# Antibody variants against a Coprothermobacter DUF3783 protein

The target is a DUF3783 domain-containing protein from Coprothermobacter.

Target sequence: MVASERFLLFHGFTEEELHVLIKTCKTLFPDKDLVFAVTTETNMQWKVSELIEEVLKEHEYMKQQKGV

Starting Fv (heavy chain H:, light chain L:, each numbered sequentially): VH: EVQLVESGGGLVQPGGSLRLSCATSGYVLTFYDIHWMRQAPGKGLEWVAGIEPKHGTPSHNQRFMDRFTISVDKSTSTAYMQMNSLRAEDTAVYYCARKRNLGRVKPSEYAPVWGQGTLVTVSS VL: DIQMTQSPSSLSASVGDRVTITCRASQDINSSLNWYQQKPGKAPKLLIYYASYLQSGVPSRFSGSGSGTDYTLTISSLQPEDFATYYCQQSGRTQWTFGQGTKVEIK

The predicted pose of the binder on its target:
Amino acid sequence: MVASERFLLFHGFTEEELHVLIKTCKTLFPDKDLVFAVTTETNMQWKVSELIEEVLKEHEYMKQQKGV
Amino acid sequence: EVQLVESGGGLVQPGGSLRLSCATSGYVLTFYDIHWMRQAPGKGLEWVAGIEPKHGTPSHNQRFMDRFTISVDKSTSTAYMQMNSLRAEDTAVYYCARKRNLGRVKPSEYAPVWGQGTLVTVSS
Amino acid sequence: DIQMTQSPSSLSASVGDRVTITCRASQDINSSLNWYQQKPGKAPKLLIYYASYLQSGVPSRFSGSGSGTDYTLTISSLQPEDFATYYCQQSGRTQWTFGQGTKVEIK
């Protein structure tokens, strides 16, 4: 099975830089389901597989909740 | 609806113990850290402890030295704070709050949500 | 620990005044700064999160600004219900810290 989501994790960017990065990624991949996340002090302690799992779990939860 | 409800407060003698509960509902527990704060009468807000619920990893304000221990029960979505060797200075309203541990770019996801508080009174 | 220093500790103002409260962090907190309002006998109420974002249901006369170590809460036109104590709080570290509070009193 090939996942449909494209996961991007950002670390150490300012809010302005993130806005530019997200806009650019969406322009490059307009037909892809892009999932953007940033590191937090908490989630940096997790294994990468756990972080991806939780972010994708939340992404799916949000799709079912009328989207945000 | 997102809710955090503290309970377990009450009157206790100096040297006694209490266990506070923070019952959570309306959201996925593992997406958020839980924090405990307190406010003594006429005083400001003070952070007491926090817990990351996926692994049960606690963090503690060193000011309290190991007198307060926190835990989480994922099956009931409830965090606990065990408070031992209580003193008059521990008299306060105790609050729990959640803060997102999954970083997202949208700022609306960073707003903490607080409970209503539970009063602990330590008095002979 | 990150220390949060509010200024002033108290102020007196009249209805309609512009009120400014400042909060300085001892280290860069990357806009991870919240503002709370508290009235006697009540839980703190979130006003502003992430330095400048208005919480749902909070009147637009409240605004937040700042970055790095220096942050400001502004009430553009003080209303009778705004007489309260205000706290800043950083959440950019595992250990949260609060400012000492600013009491806004009627003149």
């Amino acid at each position: 099975m090939v996942a449909s989501e494209r996961f991007l994790l950002f670390h150490g960017f300012t809010e302005e830089e993130l806005h530019v990065l997200i806009k650019t990624c969406k322009t490059l991949f307009p037909d892809k389901d892009l999932v953007f996340a940033v590191t937090t002090e908490t989630n940096m302690q997790w294994k990468v597989s756990e972080l991806i799992e939780e972010v994708l779990k939340e992404h799916e939860y949000m799709k079912q909740q009328k989207g945000v | 609806e997102v809710q955090l409800v503290e309970s377990g407060g009450g009157l206790v003698q100096p040297g006694g113990s209490l266990r506070l509960s923070c019952a959570t509902s309306g959201y996925v527990l593992t997406f958020y850290d839980i924090h405990w704060m307190r406010q003594a009468p006429g005083k400001g807000l003070e952070w007491v402890a926090g817990i990351e619920p996926k692994h049960g990893t606690p963090s503690h304000n060193q000011r309290f030295m190991d007198r307060f221990t926190i835990s989480v029960d994922k099956s009931t979505s409830t965090a606990y704070m065990q408070m031992n060797s209580l003193r008059a200075e521990d008299t306060a309203v105790y609050y729990c709050a959640r803060k997102r541990n999954l970083g997202r770019v949208k700022p609306s996801e960073y707003a903490p949500v607080w409970g209503q508080g539970t009063l602990v009174t330590v008095s002979s | 620990d990150i220390q949060m220093t509010q200024s002033p500790s108290s102020l007196s103002a009249s209805v309609g005044d512009r009120v400014t409260i400042t909060c300085r962090a001892s280290q860069d907190i990357n806009s991870s700064l919240n503002w709370y309002q508290q009235k006697p006998g009540k839980a703190p109420k979130l006003l502003i999160y992430y330095a400048s974002y208005l919480q749902s249901g909070v009147p637009s006369r409240f605004s937040g600004s700042g970055s790095g170590t220096d942050y400001t809460l502004t009430i553009s036109s003080l209303q009778p219900e705004d007489f309260a104590t205000y706290y800043c709080q950083q959440s950019g570290r595992t250990q949260w810290t609060f400012g000492q509070g600013t009491k806004v009193e009627i003149k």

All structures and binding outcomes here are computed, and none is measured.

## CDR-H3 and neighboring loops

When H:N101→T and H:G103→L are applied, binding is predicted to weaken. H:T101 keeps the backbone hydrogen bond to target T40 but loses the one to N43 (unprefixed residues are the target's). H:L103 retains the backbone pairing with strand residue V38 and adds packing against V38 and T40, while H:L102 loses E58. The added packing apparently does not compensate, and the starting sequence remains the working design.

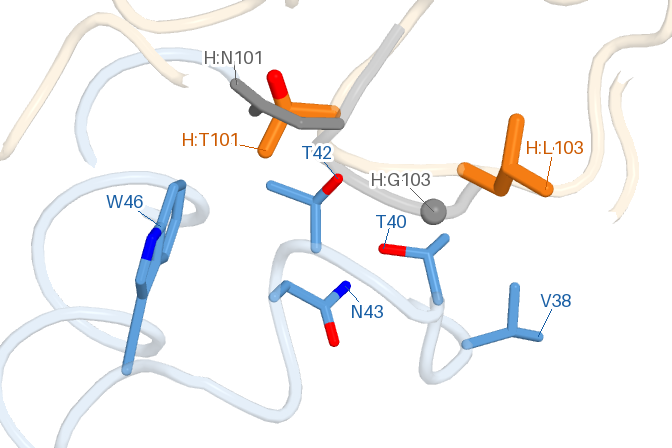
H:N101→T and H:G103→L near V38, T40, T42, N43 and W46, with old side chains gray, new ones orange and target residues blue. The close-ups each come from a single predicted structure, whose polar contacts are dashed; the discussion ignores those that don't recur across predictions.

After H:D33→E and H:L102→I, the predicted affinity is lower. The longer acid at H:33, in CDR-H1, still hydrogen-bonds to T42. Isoleucine keeps W46, E54 and V55 but no longer reaches E58, possibly because it branches closer to the backbone than leucine. Neither mutation is kept.

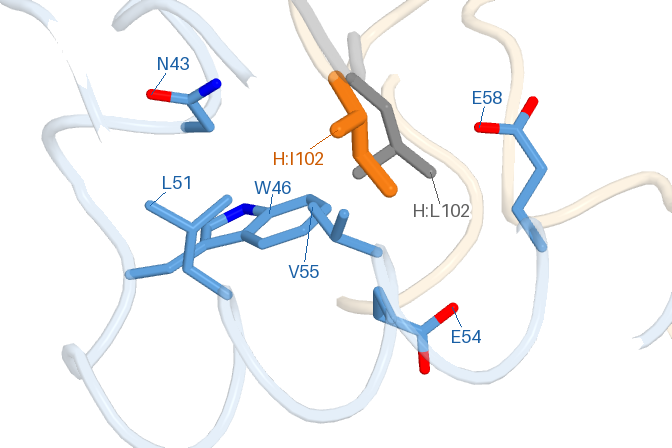
H:L102→I with W46, E54, V55 and E58.

For H:G103→Q with L:Y53→T, the predicted binding outlook is negative. Glutamine preserves the V38 backbone bond and lies against V38 and T40. In CDR-L2, threonine gives up the tyrosine's hydrogen bond and packing with E15. Either change could be responsible, and both are dropped.

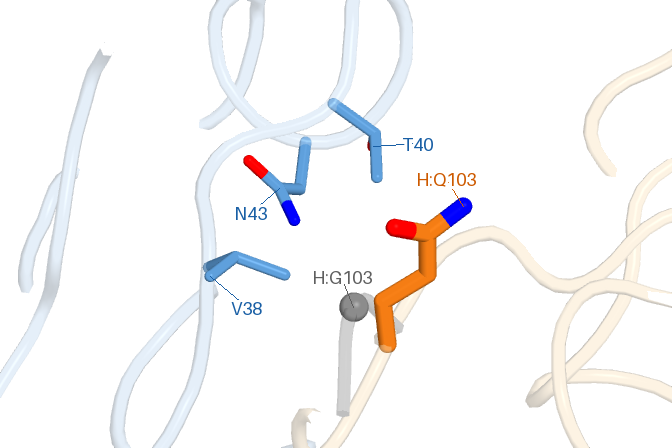
H:G103→Q beside V38, T40 and N43.

With H:R100→T and L:Y53→N applied, binding is expected to strengthen. Neither new residue holds a steady target contact, so the H:R100 salt bridge to E58 and the L:Y53 contacts with E15 both disappear. Elsewhere, H:L102 gains a backbone hydrogen bond to N43 and H:V105 packs against F36, suggesting that CDR-H3 settles differently. This variant becomes the working design. Its tolerance of losing L:Y53 also points to H:G103→Q as the likelier liability in the preceding pair.

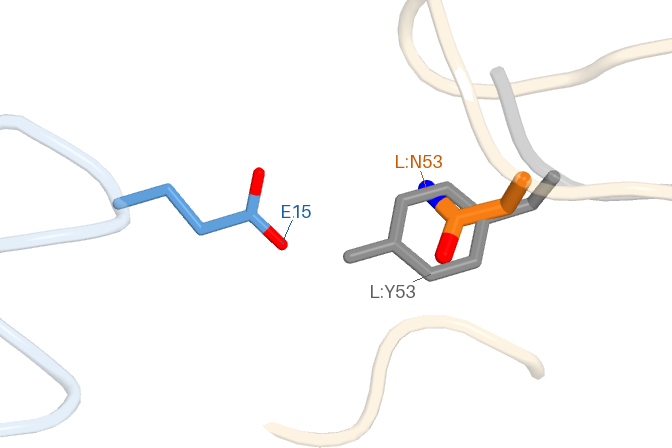
L:Y53→N near E15.

After H:L102→F and H:R104→K, the computed affinity is lower. Phenylalanine still covers W46, E54 and E58 and adds V55, but its backbone bonds to V38 instead of N43. Lysine abandons the arginine's salt bridge with E58 and hydrogen bond to the F36 backbone, pairing with E15 instead. Positive charge alone thus seems insufficient to reproduce the arginine's role. The working design is unchanged.

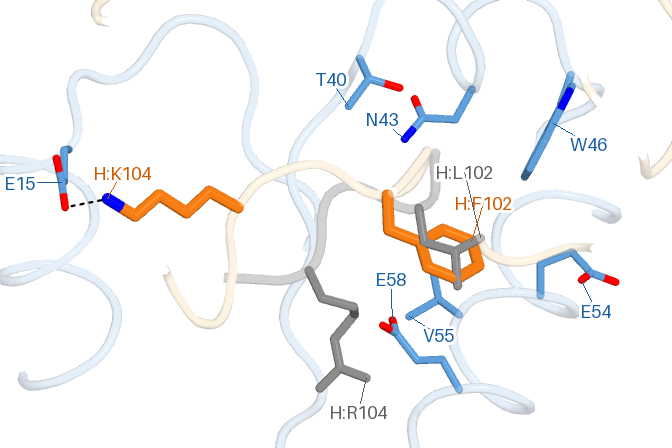
H:L102→F and H:R104→K among E15, N43, W46, E54, V55 and E58.

## The heavy-chain face on the target's helix and strand

The predicted outlook for H:V28→A with H:F31→D is strongly negative. In the working design, these CDR-H1 residues rest on the target's C-terminal helix, H:V28 against Y61 and H:F31 against K57, E58 and Y61. The variant yields no reliable bound structure and is discarded. Removing nonpolar surface while placing an acid near E54 and E58 is a plausible cause.

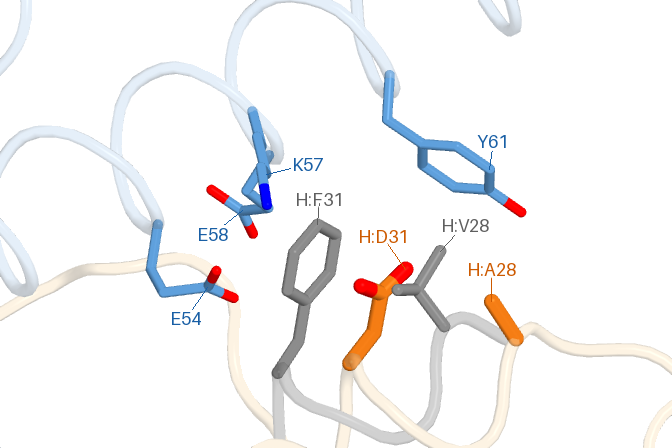
H:F31→D and H:V28→A, overlaid on the working design's pose, near E54, K57, E58 and Y61.

When H:F31→Q and H:G103→D are applied, binding is predicted to weaken sharply. Glutamine retains only E58 from the phenylalanine's patch, and H:V28 also loses Y61. Aspartate keeps the V38 backbone bond, but the H:L102 bond to N43 and H:V105 packing on F36 are gone. Both loops appear less well seated, and the pair is set aside.

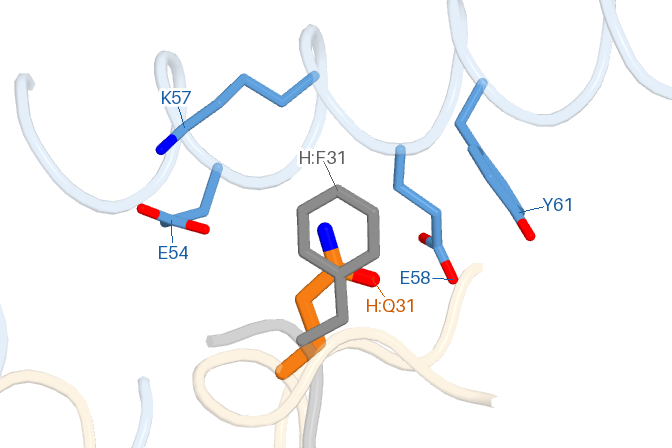
H:F31→Q facing E54, K57, E58 and Y61.

After H:E52→D and H:G103→P, the modelled affinity is lower. The shorter CDR-H2 acid still packs against T42 and W46 and gains a hydrogen bond to W46. Proline keeps the V38 pairing and touches T40, while H:L102 loses its bond to N43. These mixed changes do not clearly explain the decline, and neither mutation is retained.

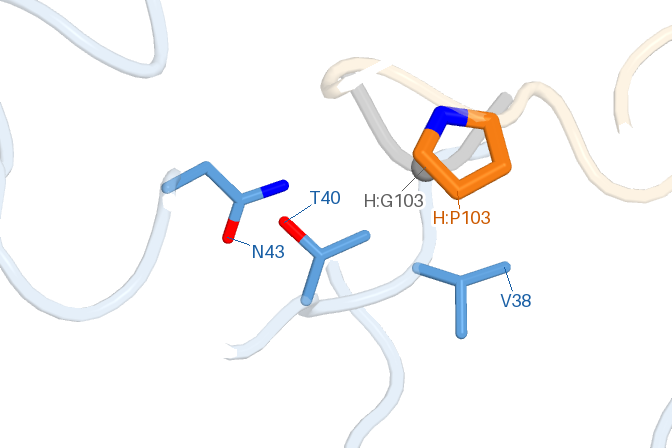
H:G103→P beside V38, T40 and N43.

For H:D33→S with H:R104→T, the predicted outlook is strongly negative. Serine loses the aspartate's hydrogen bond and packing with T42. Threonine still contacts and hydrogen-bonds to E58, but it cannot form a salt bridge and no longer bonds to the F36 backbone. Shortening both side chains probably loosens separate anchors at once, and the working design stands.

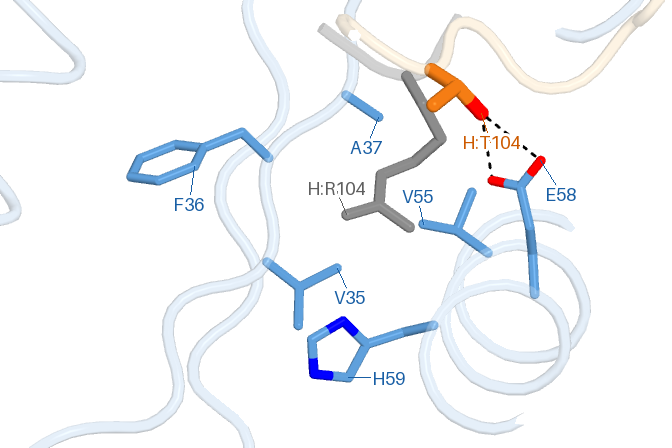
H:R104→T near F36, V55, E58 and H59.

## The interface rim and the acidic patches

With H:Y27→E and L:Y50→F applied, binding is expected to weaken. Position H:27 only grazes Y61 before and after, and L:50 packs against E15 with or without its hydroxyl. The contacts offer no clear reason for the result, although the target's many acids may disfavor another glutamate. The variant is not adopted.

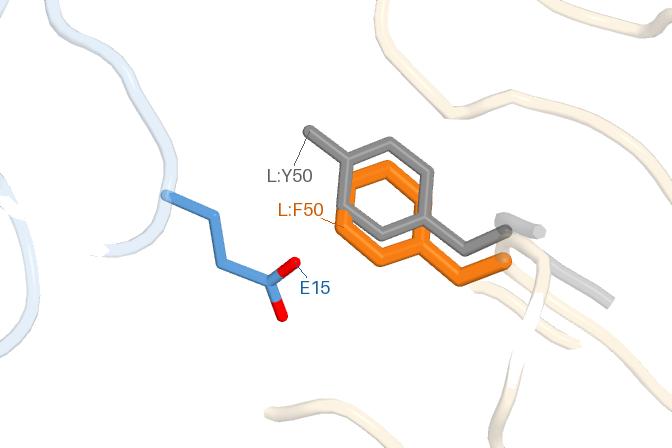
L:Y50→F against E15.

After H:R104→Y and H:E109→Y, the predicted affinity is much lower. H:Y104 packs against V35, E58, H59 and M62 and hydrogen-bonds to H59, while H:Y109 replaces a like-charge approach to E58 with packing. However, the arginine's E58 salt bridge and F36 bond are lost, as is the H:T30 hydrogen bond to E54. Broader aromatic contact seems a poor substitute for these polar links, and both mutations are dropped.

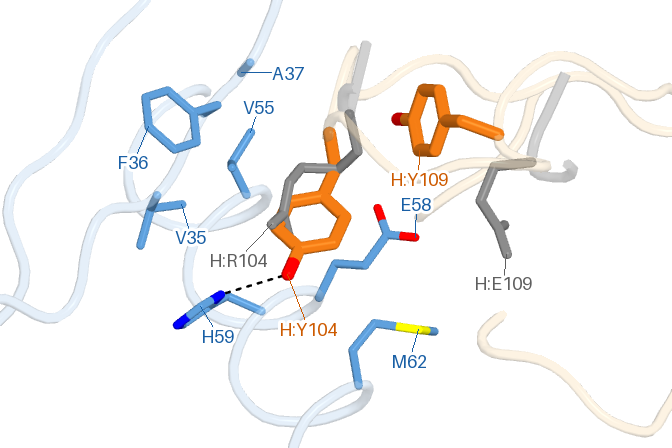
H:R104→Y and H:E109→Y among V35, F36, E58, H59 and M62.

The computed outlook for H:E52→Y with H:K54→Y is strongly negative. Before mutation, H:E52 packs against T42 and W46, and H:K54 lies along E50 and E54, forming salt bridges with E53 and E54. No dependable pose emerges afterward. The rings may crowd CDR-H2 while removing a charge suited to this acidic helix face. The working design stays.

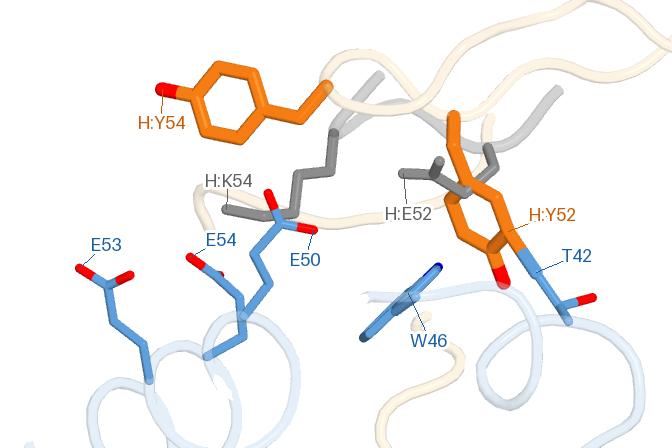
H:K54→Y and H:E52→Y near T42, W46, E50, E53 and E54.

When L:N30→Y and L:R93→N are applied, binding is predicted to weaken. In CDR-L1, tyrosine loses the asparagine's marginal contact with F13. In CDR-L3, asparagine only brushes E41, where arginine packed against it. L:T94 also loses its hydrogen bonds to E41, and a new salt bridge from H:K99 to that residue apparently fails to make up for them. Neither mutation is kept.

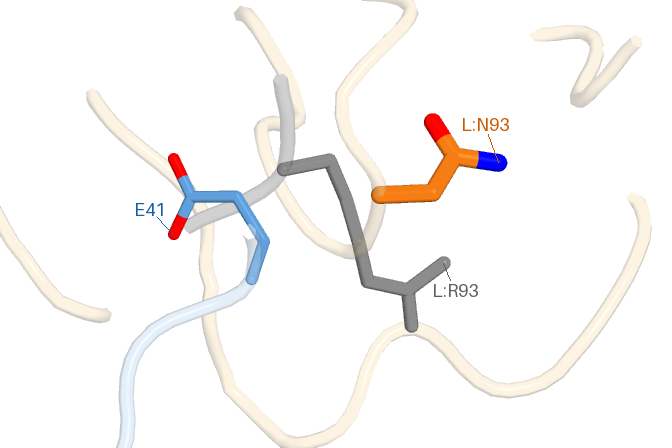
L:R93→N beside E41.

## CDR-H3 and CDR-H1 along the target helices

After H:P107→A and H:Y110→D, the predicted affinity is higher. Proline had no steady target contact, whereas alanine makes a backbone hydrogen bond to E15, plausibly through the amide hydrogen that proline lacks. H:D110 gives up the tyrosine's faint contact with V38. The H:L102 bond to N43 and H:R104 bond to F36 also lapse, so neither appears essential. Both mutations enter the working design, with their separate contributions unresolved.

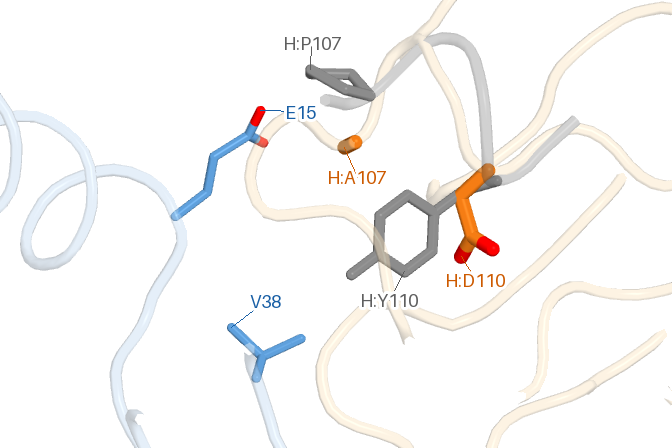
H:P107→A and H:Y110→D with E15 and V38.

For H:G26→P with H:F31→Y, the predicted outlook is strongly negative. Position H:26 remains at the fringe of Y61. Tyrosine packs against E58 and hydrogen-bonds to its backbone but loses K57 and Y61. The hydroxyl may draw the ring out of place, or proline may distort CDR-H1. The bonds from CDR-H3 to N43 and F36 return without rescuing the variant, which is discarded.

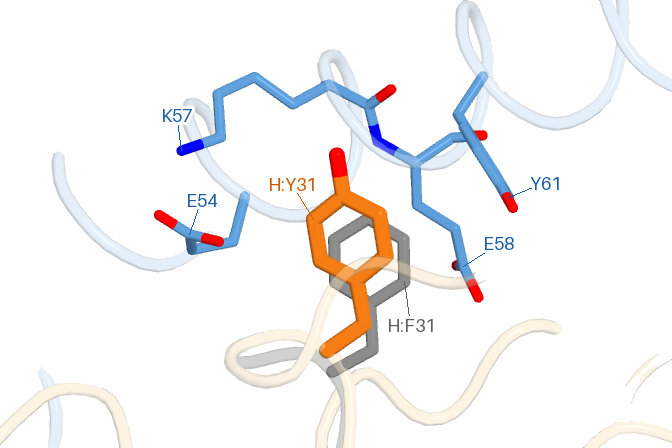
H:F31→Y facing E54, K57, E58 and Y61.

With H:L102→R and L:R93→Y applied, binding is expected to weaken. H:R102 forms a salt bridge with E54 and hydrogen bonds involving N43 and the E54 backbone, but forfeits the leucine's packing on W46 and V55. H:T30 also loses its E54 bond, while L:Y93 still packs against E41. The site at H:102 seems to favor nonpolar fit despite the surrounding acids. The working design is unchanged.

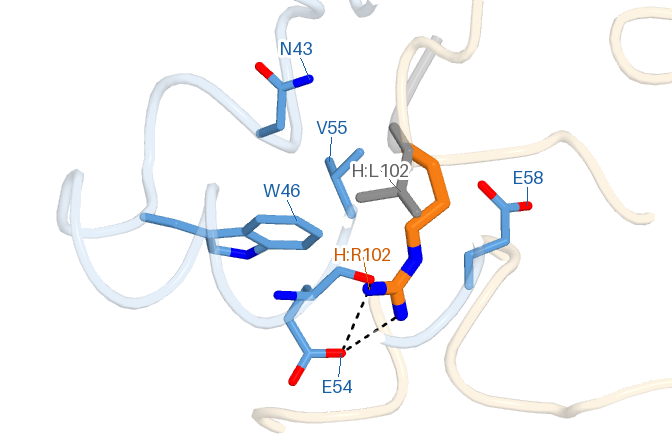
H:L102→R among N43, W46, E54, V55 and E58.

After H:F31→W and H:V105→F, the computed affinity is higher. Tryptophan preserves contact with K57, E58 and Y61 and adds packing and a hydrogen bond to E54, which its indole NH is suited to donate. Where H:V105 touched I22 and F36, phenylalanine spreads over E15, L18, H19 and I22. Both larger rings plausibly fill available space, outweighing the lost H:V28 contact with Y61 and H:T30 bond to E54. The pair is carried into the working design.

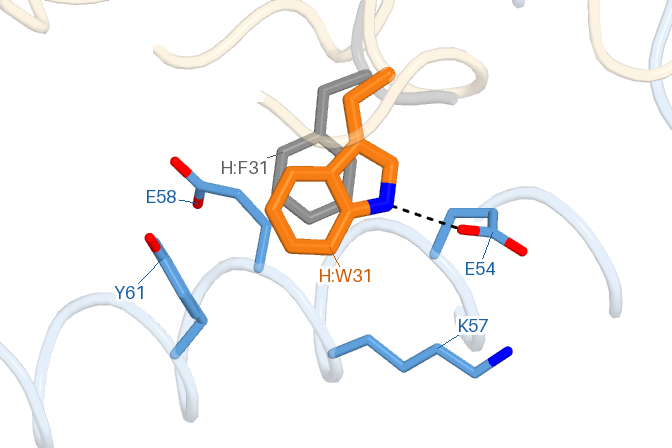
H:F31→W facing E54, K57, E58 and Y61.

The predicted outlook for H:H55→Y with H:G103→F is strongly negative. Tyrosine reproduces the histidine's W46 packing and E50 hydrogen bond, and phenylalanine keeps the V38 backbone bond while adding packing there. Elsewhere, H:W31 loses packing on E54, H:E52 loses packing on W46, and H:R104 loses its F36 bond. The added bulk may displace neighboring residues, and neither mutation is retained.

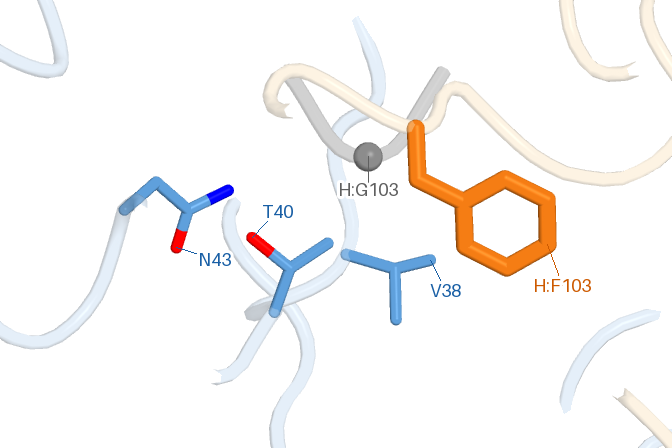
H:G103→F beside V38, T40 and N43.

## The resulting interface

The best design carries H:F31→W, H:R100→T, H:V105→F, H:P107→A, H:Y110→D and L:Y53→N. It has a confidently modelled interface and is predicted to bind far better than the starting Fv.

Final sequence: VH: EVQLVESGGGLVQPGGSLRLSCATSGYVLTWYDIHWMRQAPGKGLEWVAGIEPKHGTPSHNQRFMDRFTISVDKSTSTAYMQMNSLRAEDTAVYYCARKTNLGRFKASEDAPVWGQGTLVTVSS VL: DIQMTQSPSSLSASVGDRVTITCRASQDINSSLNWYQQKPGKAPKLLIYYASNLQSGVPSRFSGSGSGTDYTLTISSLQPEDFATYYCQQSGRTQWTFGQGTKVEIK

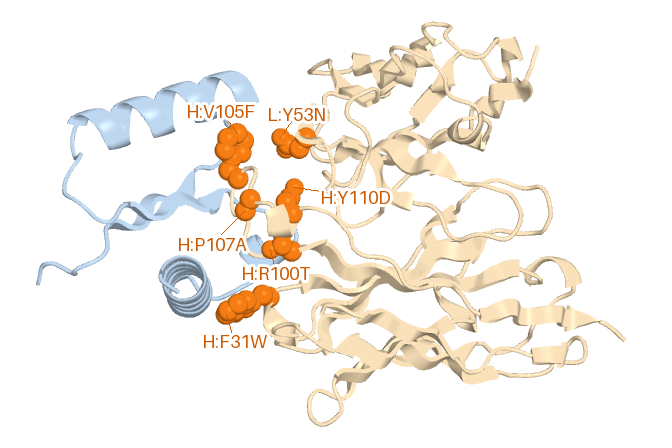
The whole final complex, with the target pale blue, the binder pale orange and side chains that differ from the start as orange spheres.

Because every variant changes two positions, preferences for individual residues are inferences. The predictions favor a CDR-H3 that pairs with the target strand and packs against the helices beside it. H:N101 bonds through its backbone to T40 and N43, leucine at H:102 covers W46 and V55, and glycine at H:103 pairs with V38. Arginine at H:104 links the F36 backbone to E58. Large nonpolar rings suit the flanks, with tryptophan at H:31 across E54, K57, E58 and Y61, and phenylalanine at H:105 against L18, H19 and I22.

Around this core, the models favor polar partners: H:D33 for T42, H:E52 for W46, H:H55 for E50, H:K54 and H:K106 for the acids E54 and E15, and L:R93 with L:T94 for E41. They disfavor adding a side chain at H:103, replacing H:L102 or H:R104, placing aspartate, glutamine or tyrosine at H:31, and introducing tyrosines into CDR-H2. A new contact or salt bridge alone is a poor guide to predicted affinity, especially when it displaces established packing.